# Designing a Minibinder Against a Lactobacillales Acylphosphatase

The target was acylphosphatase from Lactobacillales, a small enzyme of a family that cleaves acyl phosphates; the sequence used may be one domain of it. The binder was a minibinder of 67 residues. Every structure and every outcome described here was computed, not measured: the effects are likely, but nobody has tested them.

Target sequence: MRKKLVFHGKLSEGGVKYVAQRYAMQFHLTGVSSRGPEGTVVAEVQGNEDAIDQFKKKMAAGNQFFSVDKIDEETIPEIDEKMFRIG

Starting design: SDDLPGNPTPEQRMAIVIMTLAALRKAGKSTSKVSTEELREMVRNAPEDATAREVRRAVLKIYARAQ

A model of the two together, with the target as the first chain:
Amino acid sequence: MRKKLVFHGKLSEGGVKYVAQRYAMQFHLTGVSSRGPEGTVVAEVQGNEDAIDQFKKKMAAGNQFFSVDKIDEETIPEIDEKMFRIG
Amino acid sequence: SDDLPGNPTPEQRMAIVIMTLAALRKAGKSTSKVSTEELREMVRNAPEDATAREVRRAVLKIYARAQ
Repeated sequence: MRKKLVFHGKLSEGGVKYVAQRYAMQFHLTGVSSRGPEGTVVAEVQGNEDAIDQFKKKMAAGNQFFSVDKIDEETIPEIDEKMFRIG
Repeated sequence: SDDLPGNPTPEQRMAIVIMTLAALRKAGKSTSKVSTEELREMVRNAPEDATAREVRRAVLKIYARAQ
């Protein structure tokens, strides 16, 4: 399964894409994270549905540097890939 | 590209900070007393050759002092 996730919130700190990469690797997800429009962060994540749910929970928890107010989610077609990259 | 002489970039250092604090919270520790500005300053002032382990240790020292 592959999902496009759009994170909304206070995401201006430059570590968010790399935090997404680290959680994705922890949960054995492939995909990409990048800056989106209007201060959002966009992640495409591919793998097990329960792993995607764990990833979403970790990102939604936030920290002292960024906060997530909302996650928009869309199921998208899977692709053949082997890593989680920074876009 | 060979990243061995390269140290974590500032963005990667910030991710290390964030992930270290997340690990403390997973272990049941409160990170609410840790100064966000002190962590930012540590990332800015870390030696150019600081490794990921050294950045993580610096975070843990700042955490310990805040208790």

We began with a helical binder whose place on the target was unsettled. The model offered no pose for it that could be trusted, so no starting contact could be named. Three stretches of the binder matter in what follows: helix 1, which includes positions 11 to 26; helix 2, which includes positions 36 to 42; and helix 3, which includes position 56. Each variant was built on the best design so far and compared with it.

1. The first variant carried one swap, M to E at position 14, in helix 1 of the binder. It was predicted to bind more weakly than the starting design, which therefore stayed the best design so far. The swap replaced a flexible, nonpolar side chain with a negatively charged one. That would be costly if the position faced a greasy surface, but neither version was placed reliably on the target, so the contacts could not tell us whether this was the reason.

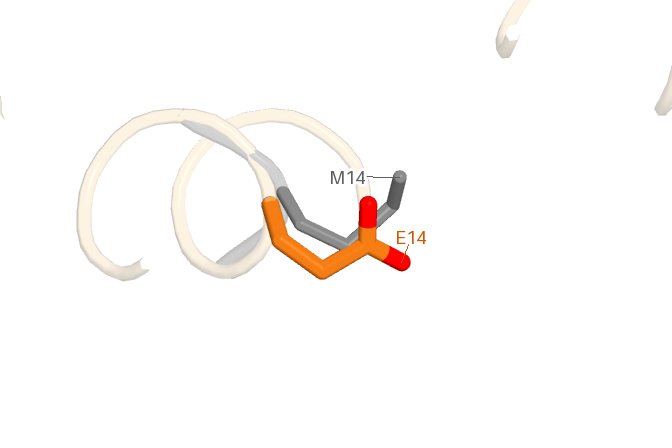
M to E at position 14, with the old side chain in gray and the new one in orange; the old binder is laid onto the new pose, and no target residue, which would be blue, is close enough to be drawn. Dashes in these pictures mark polar contacts in a single prediction; the text follows the consensus of the predictions, so the two can differ.

2. The second variant paired I to L at position 18 with L to V at position 21, both in helix 1. By the score it was inferior, and the starting design was kept. Both swaps were conservative, trading one nonpolar side chain for another and changing mainly shape and bulk. With no dependable placement before or after, the predicted loss had no explanation in the contacts, and it could not be assigned to either swap.

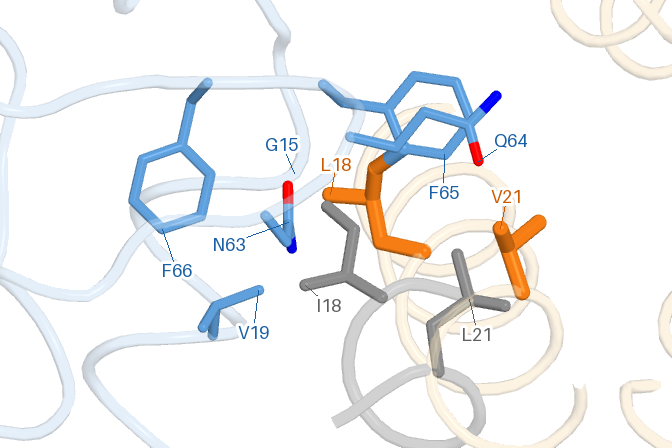
I to L at position 18 and L to V at position 21, shown with target residues G15, V19, N63, Q64, F65 and F66.

3. Next came E to K at position 11 together with M to F at position 19, again in helix 1. This pair was predicted to weaken binding, so the starting design still stood. The first swap reversed a charge, and the second put an aromatic ring where a flexible chain had been. Once more the model gave no trustworthy interface for either version, and which swap did the harm, if only one did, remained open.

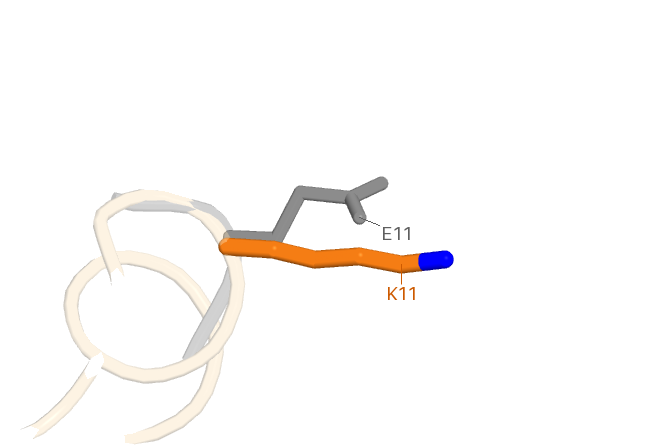
E to K at position 11, with the old binder laid onto the new pose; no target residue is close enough to be drawn.

4. The fourth variant again had M to F at position 19, this time with M to L at position 42 in helix 2. It was predicted to bind more tightly, and it became the best design so far. The binder now had an interface that could be read. Its F19 lay against V19 and R22 of the target, while its L42 made no lasting contact. An aromatic ring can cover a nonpolar neighbor such as valine, which may have helped, but the same swap had sat in a losing pair just before. The predicted gain therefore belongs to the combination.

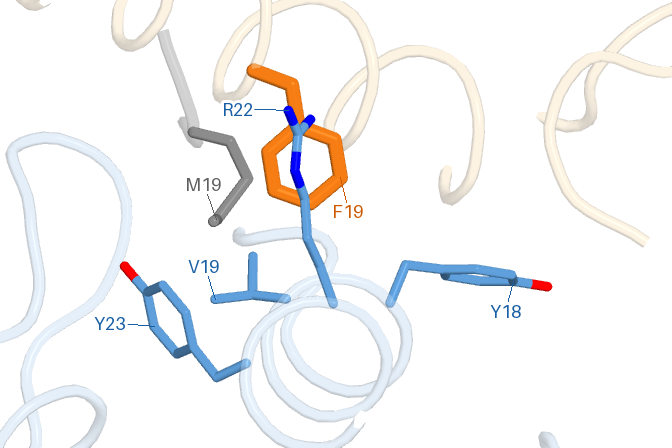
M to F at position 19, shown with target residues Y18, V19, R22 and Y23.

5. The fifth variant combined E to S at position 11 with F to M at position 19, the latter restoring the original methionine. The pair was superior by the score and was carried forward. Before it, the binder's E11 had formed salt bridges with K17 and R35 of the target and touched G15 and Y18. The new S11 gave up those charge pairs and sat against G14 and Y18. M19 rested on R22 and Y23, where F19 had met V19 and R22. The whole binder also shifted: I18 gained N63 and F66, R40 gained F65, and L21 lost F65. The added nonpolar contact from I18 may have outweighed the lost salt bridges, though the two swaps and the shift cannot be separated.

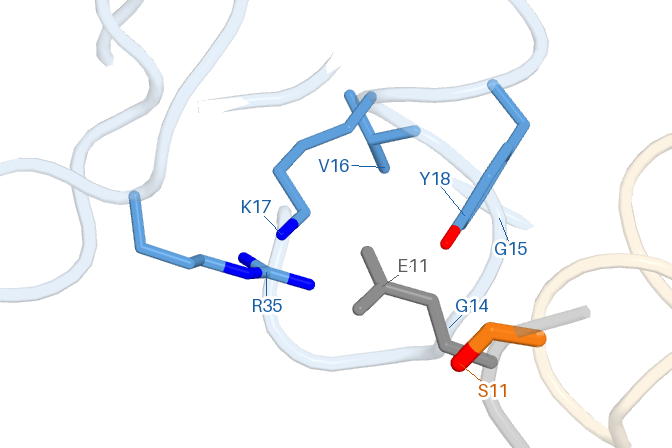
E to S at position 11, shown with target residues G14, G15, V16, K17, Y18 and R35.

6. Then A to R at position 23 in helix 1 was tried with T to S at position 36 in helix 2. The variant was predicted to strengthen binding, and it became the best design so far. The contacts do not say why. The binder's new R23 came near R22 of the target, and two positive charges side by side would not normally be expected to help. S36 kept what T36 had had, a hydrogen bond to Q64 and contact with F65, but with a smaller side chain. The predicted gain stays with the pair.

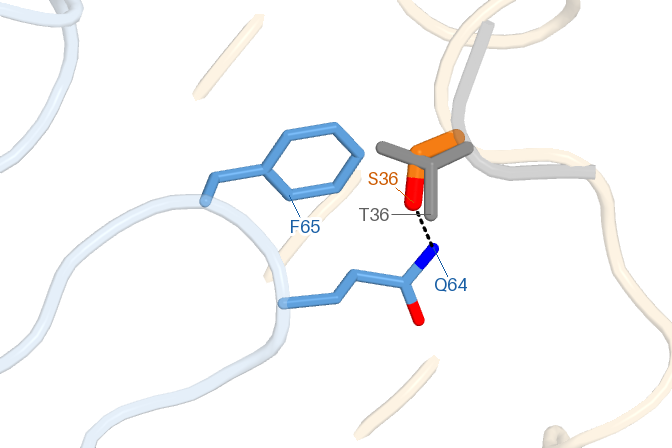
T to S at position 36, shown with target residues Q64 and F65.

7. The seventh variant had A to M at position 15 and M to L at position 19, both in helix 1. Its predicted loss was large, and the best design so far was unchanged. Beforehand, the binder's small A15 had sat against Y18 of the target, with M19 on R22 and Y23. Afterward, the model could no longer place the binder with confidence. Methionine is much bulkier than alanine, so crowding near Y18 is a plausible reason, but the second swap was there too.

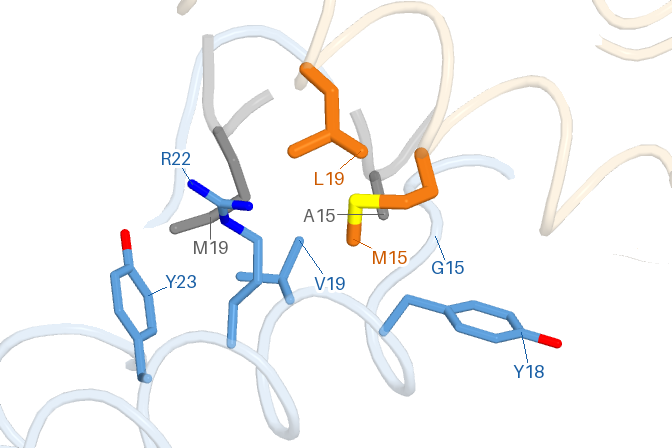
A to M at position 15 and M to L at position 19, shown with target residues G15, Y18, V19, R22 and Y23.

8. Here K to Q at position 26 in helix 1 was joined with R to V at position 40 in helix 2. The variant was predicted to bind far more weakly and was set aside. In the best design so far, the binder's R40 made a salt bridge with E13 of the target and lay along F65, while K26 only grazed the target's Q26. Valine has no charge to offer E13, so losing that salt bridge probably mattered. The reliable pose was lost as well, and the swap at position 26 keeps the case from being clean.

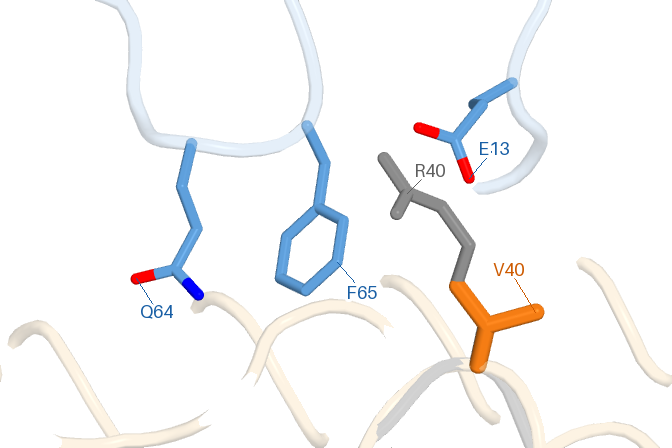
R to V at position 40, with the variant laid onto the earlier design's pose and target residues E13, Q64 and F65 shown.

9. Position 15 came up again, now as A to I, along with L to F at position 21. By the score this variant was far inferior, and the best design so far was retained. The binder's A15 had been resting against Y18 of the target, and L21 had made only slight contact with Q64 and F65. Both new side chains were larger than the old ones, and the settled placement disappeared. Too much bulk in helix 1 would fit that result, without showing which swap was to blame.

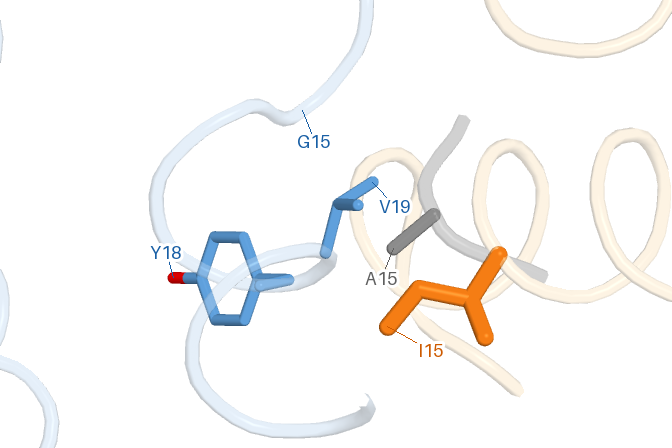
A to I at position 15, shown with target residues G15, Y18 and V19.

10. The tenth variant returned E to position 11, in place of S, and changed S to A at position 36. It was predicted to weaken binding, so the best design so far stood. E11 touched G14 and Y18 of the target, but the salt bridges seen earlier with a glutamate here did not return. A36 still met F65, yet alanine cannot make the side-chain hydrogen bond that S36 had made to Q64. The backbone of the binder's V34 picked up a hydrogen bond to Q64 instead. The lost polar contact may account for some of the predicted loss, but the swaps were not tested apart.

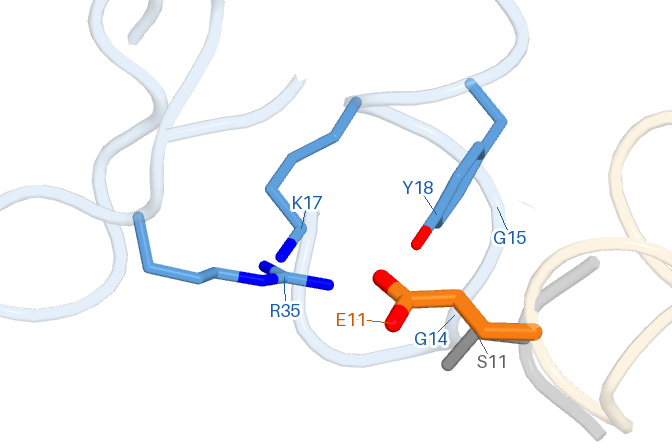
S to E at position 11, shown with target residues G14, G15, K17, Y18 and R35.

11. Two neighbors in helix 1 changed next: M to L at position 14 and A to M at position 15. The variant was predicted to bind far more weakly, and it was not carried forward. M14 had been lying against G14, G15 and F65 of the target, and A15 against Y18. Neither contact survived in a pose worth trusting. Extra bulk at position 15 is again a reasonable suspect, though the altered shape at position 14 could have contributed.

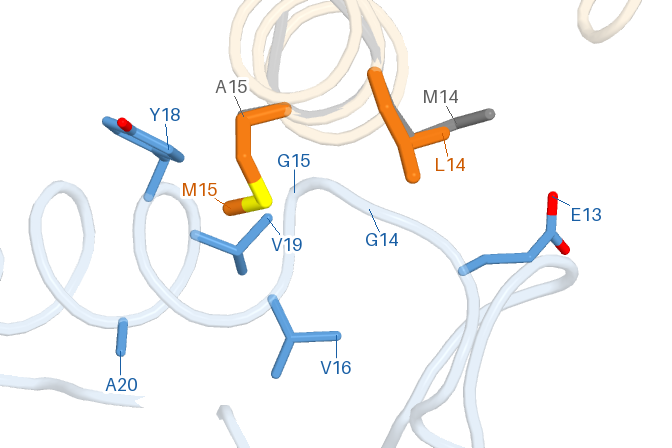
M to L at position 14 and A to M at position 15, with the variant laid onto the earlier design's pose and target residues E13, G14, G15, V16, Y18, V19 and A20 shown.

12. A single swap followed, K to E at position 26, toward the end of helix 1. It was superior by the score and became the best design so far. The old lysine had scarcely met Q26 of the target. The new glutamate formed a salt bridge with the target's K58. Since nothing else was changed, the predicted gain belongs to this swap, and the likely reason is simple: a negative side chain suits a positive neighbor better than another positive one does.

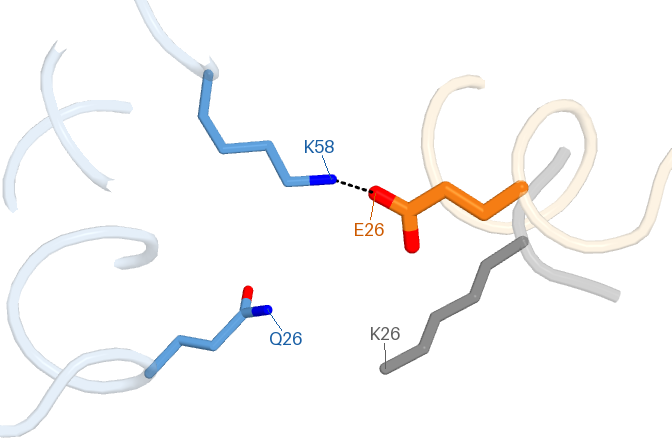
K to E at position 26, shown with target residues Q26 and K58.

13. The next variant changed P to L at position 8, in the loop before helix 1. Its predicted binding was about the same, so the best design so far was kept. Neither P8 nor L8 held a steady contact with the target. The one difference was some way off, where the binder's M14 lost its contact with G15. A residue away from the interface would be expected to have little effect, and that fits.

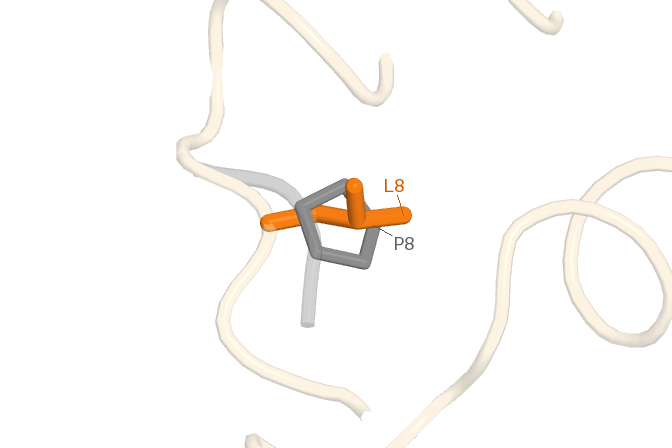
P to L at position 8; no target residue is close enough to be drawn.

14. In this variant L became T at position 39, in helix 2, and R became K at position 56, in helix 3. The score hardly moved, and the best design so far stayed in place. L39 had lain against F65 of the target, which the smaller, more polar T39 just brushed. Position 56 had no steady contact either way. Elsewhere, the side chain of S11 gained a hydrogen bond to the backbone of G14, M14 traded G14 and G15 for E13, L21 gained F65, and I18 lost N63. These gains and losses may have roughly cancelled.

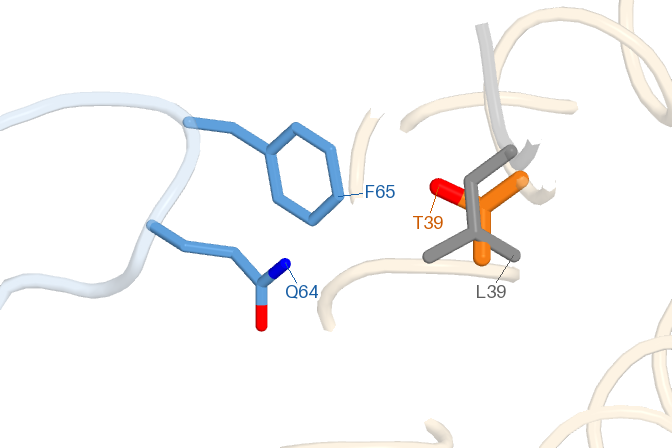
L to T at position 39, shown with target residues Q64 and F65.

15. P to L at position 8 was then repeated alongside R to K at position 13, in helix 1. This too was predicted to leave binding essentially unchanged, and nothing was carried forward. Neither position met the target steadily before or after, and the second swap kept its positive charge. Around them, I18 gained G14 of the target, while M14 lost G15 and V17 lost F65. With both swaps away from the interface, a flat result is unsurprising.

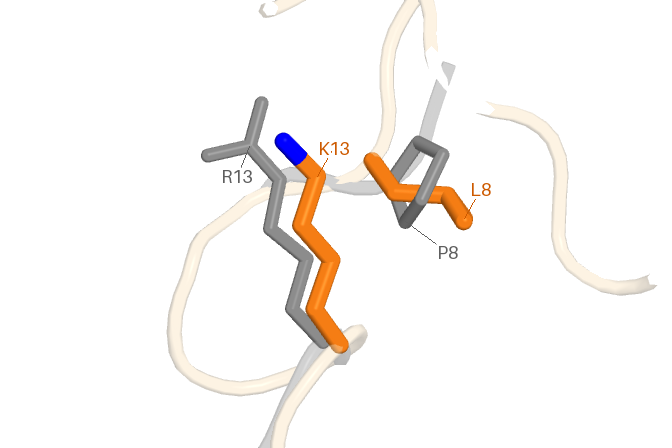
P to L at position 8 and R to K at position 13; no target residue is close enough to be drawn.

16. One swap was made here, L to P at position 21, within helix 1. The predicted loss was large, and the best design so far remained. L21 had only light contact with Q64 and F65 of the target, so the lost contact alone seems too small a cause. Proline tends to disrupt a helix, and helix 1 carried much of the interface. Damage to the helix is the likelier explanation, and the binder no longer had a dependable pose.

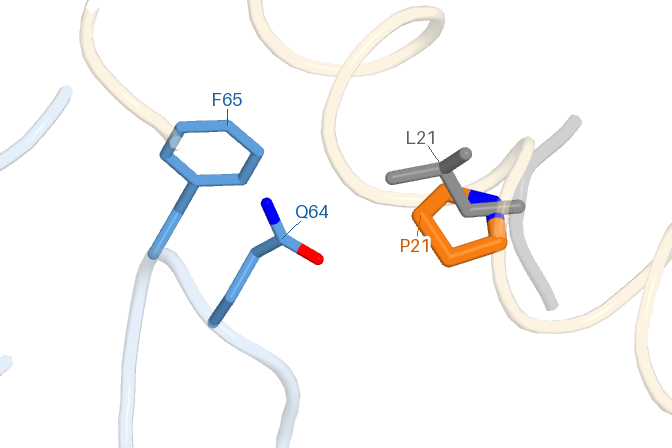
L to P at position 21, with the variant laid onto the earlier design's pose and target residues Q64 and F65 shown.

17. The last variant put M in place of L at position 21 and D in place of R at position 40. It was far inferior by the score, and the best design so far was left as it was. R40 had paired with E13 of the target and covered part of F65. Aspartate would bring a negative charge toward the negative E13, so repulsion is a likely reason. The confident placement was lost, and the milder swap at position 21 cannot be fully excused.

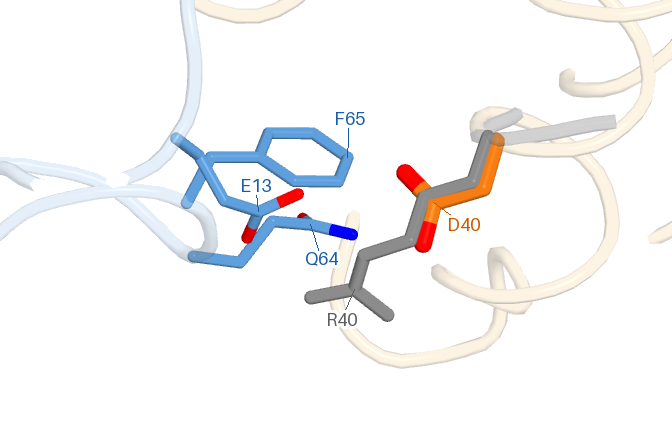
R to D at position 40, with the variant laid onto the earlier design's pose and target residues E13, Q64 and F65 shown.

The overall best was therefore the design that took on K to E at position 26. Relative to the start it carried S11, R23, E26, S36 and L42, it was predicted to bind far more tightly, and its modelled interface was confident.

Final design: SDDLPGNPTPSQRMAIVIMTLARLREAGKSTSKVSSEELRELVRNAPEDATAREVRRAVLKIYARAQ

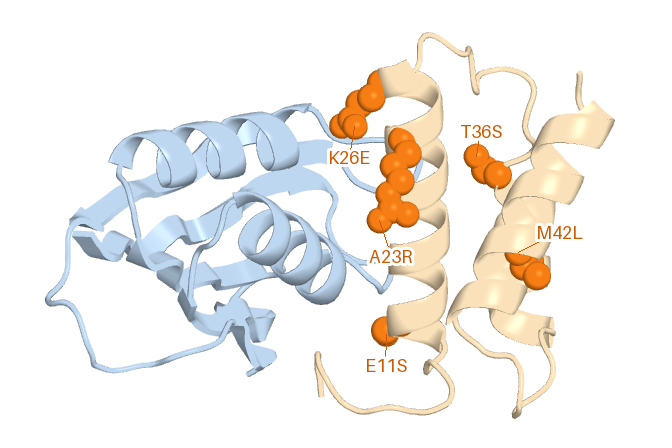
The whole final complex, with the target in pale blue, the binder in pale orange, and the side chains that differ from the start as orange spheres.

What does this target want from a binder? The predictions favor an intact helix 1 laid across the target's Y18 to Y23 helix and its glycine and phenylalanine loops, with helix 2 closing over F65. In helix 1, nonpolar side chains suit positions 14, 17 and 18, where M14, V17 and I18 all met F65 and I18 also reached V19 and F66. Position 15, against Y18, seems to need something small: every variant that enlarged it was predicted to lose heavily, though always with a second swap. Position 19 is less settled, since both methionine and phenylalanine appeared in improved designs.

Charge should answer charge. A negative residue at position 26 to meet K58 is the best-supported choice, because it was tested alone. A positive residue at position 40 to meet E13 is strongly suggested, as both replacements came with large predicted losses, each alongside another swap. At position 36, a small side chain able to hydrogen bond with Q64 looks preferable. Position 39 seems more tolerant, and positions 8 and 13 offer little to gain. Above all, the predictions advise against proline at position 21, and they give good reason to be wary of bulk at position 15 and of losing the positive charge at position 40.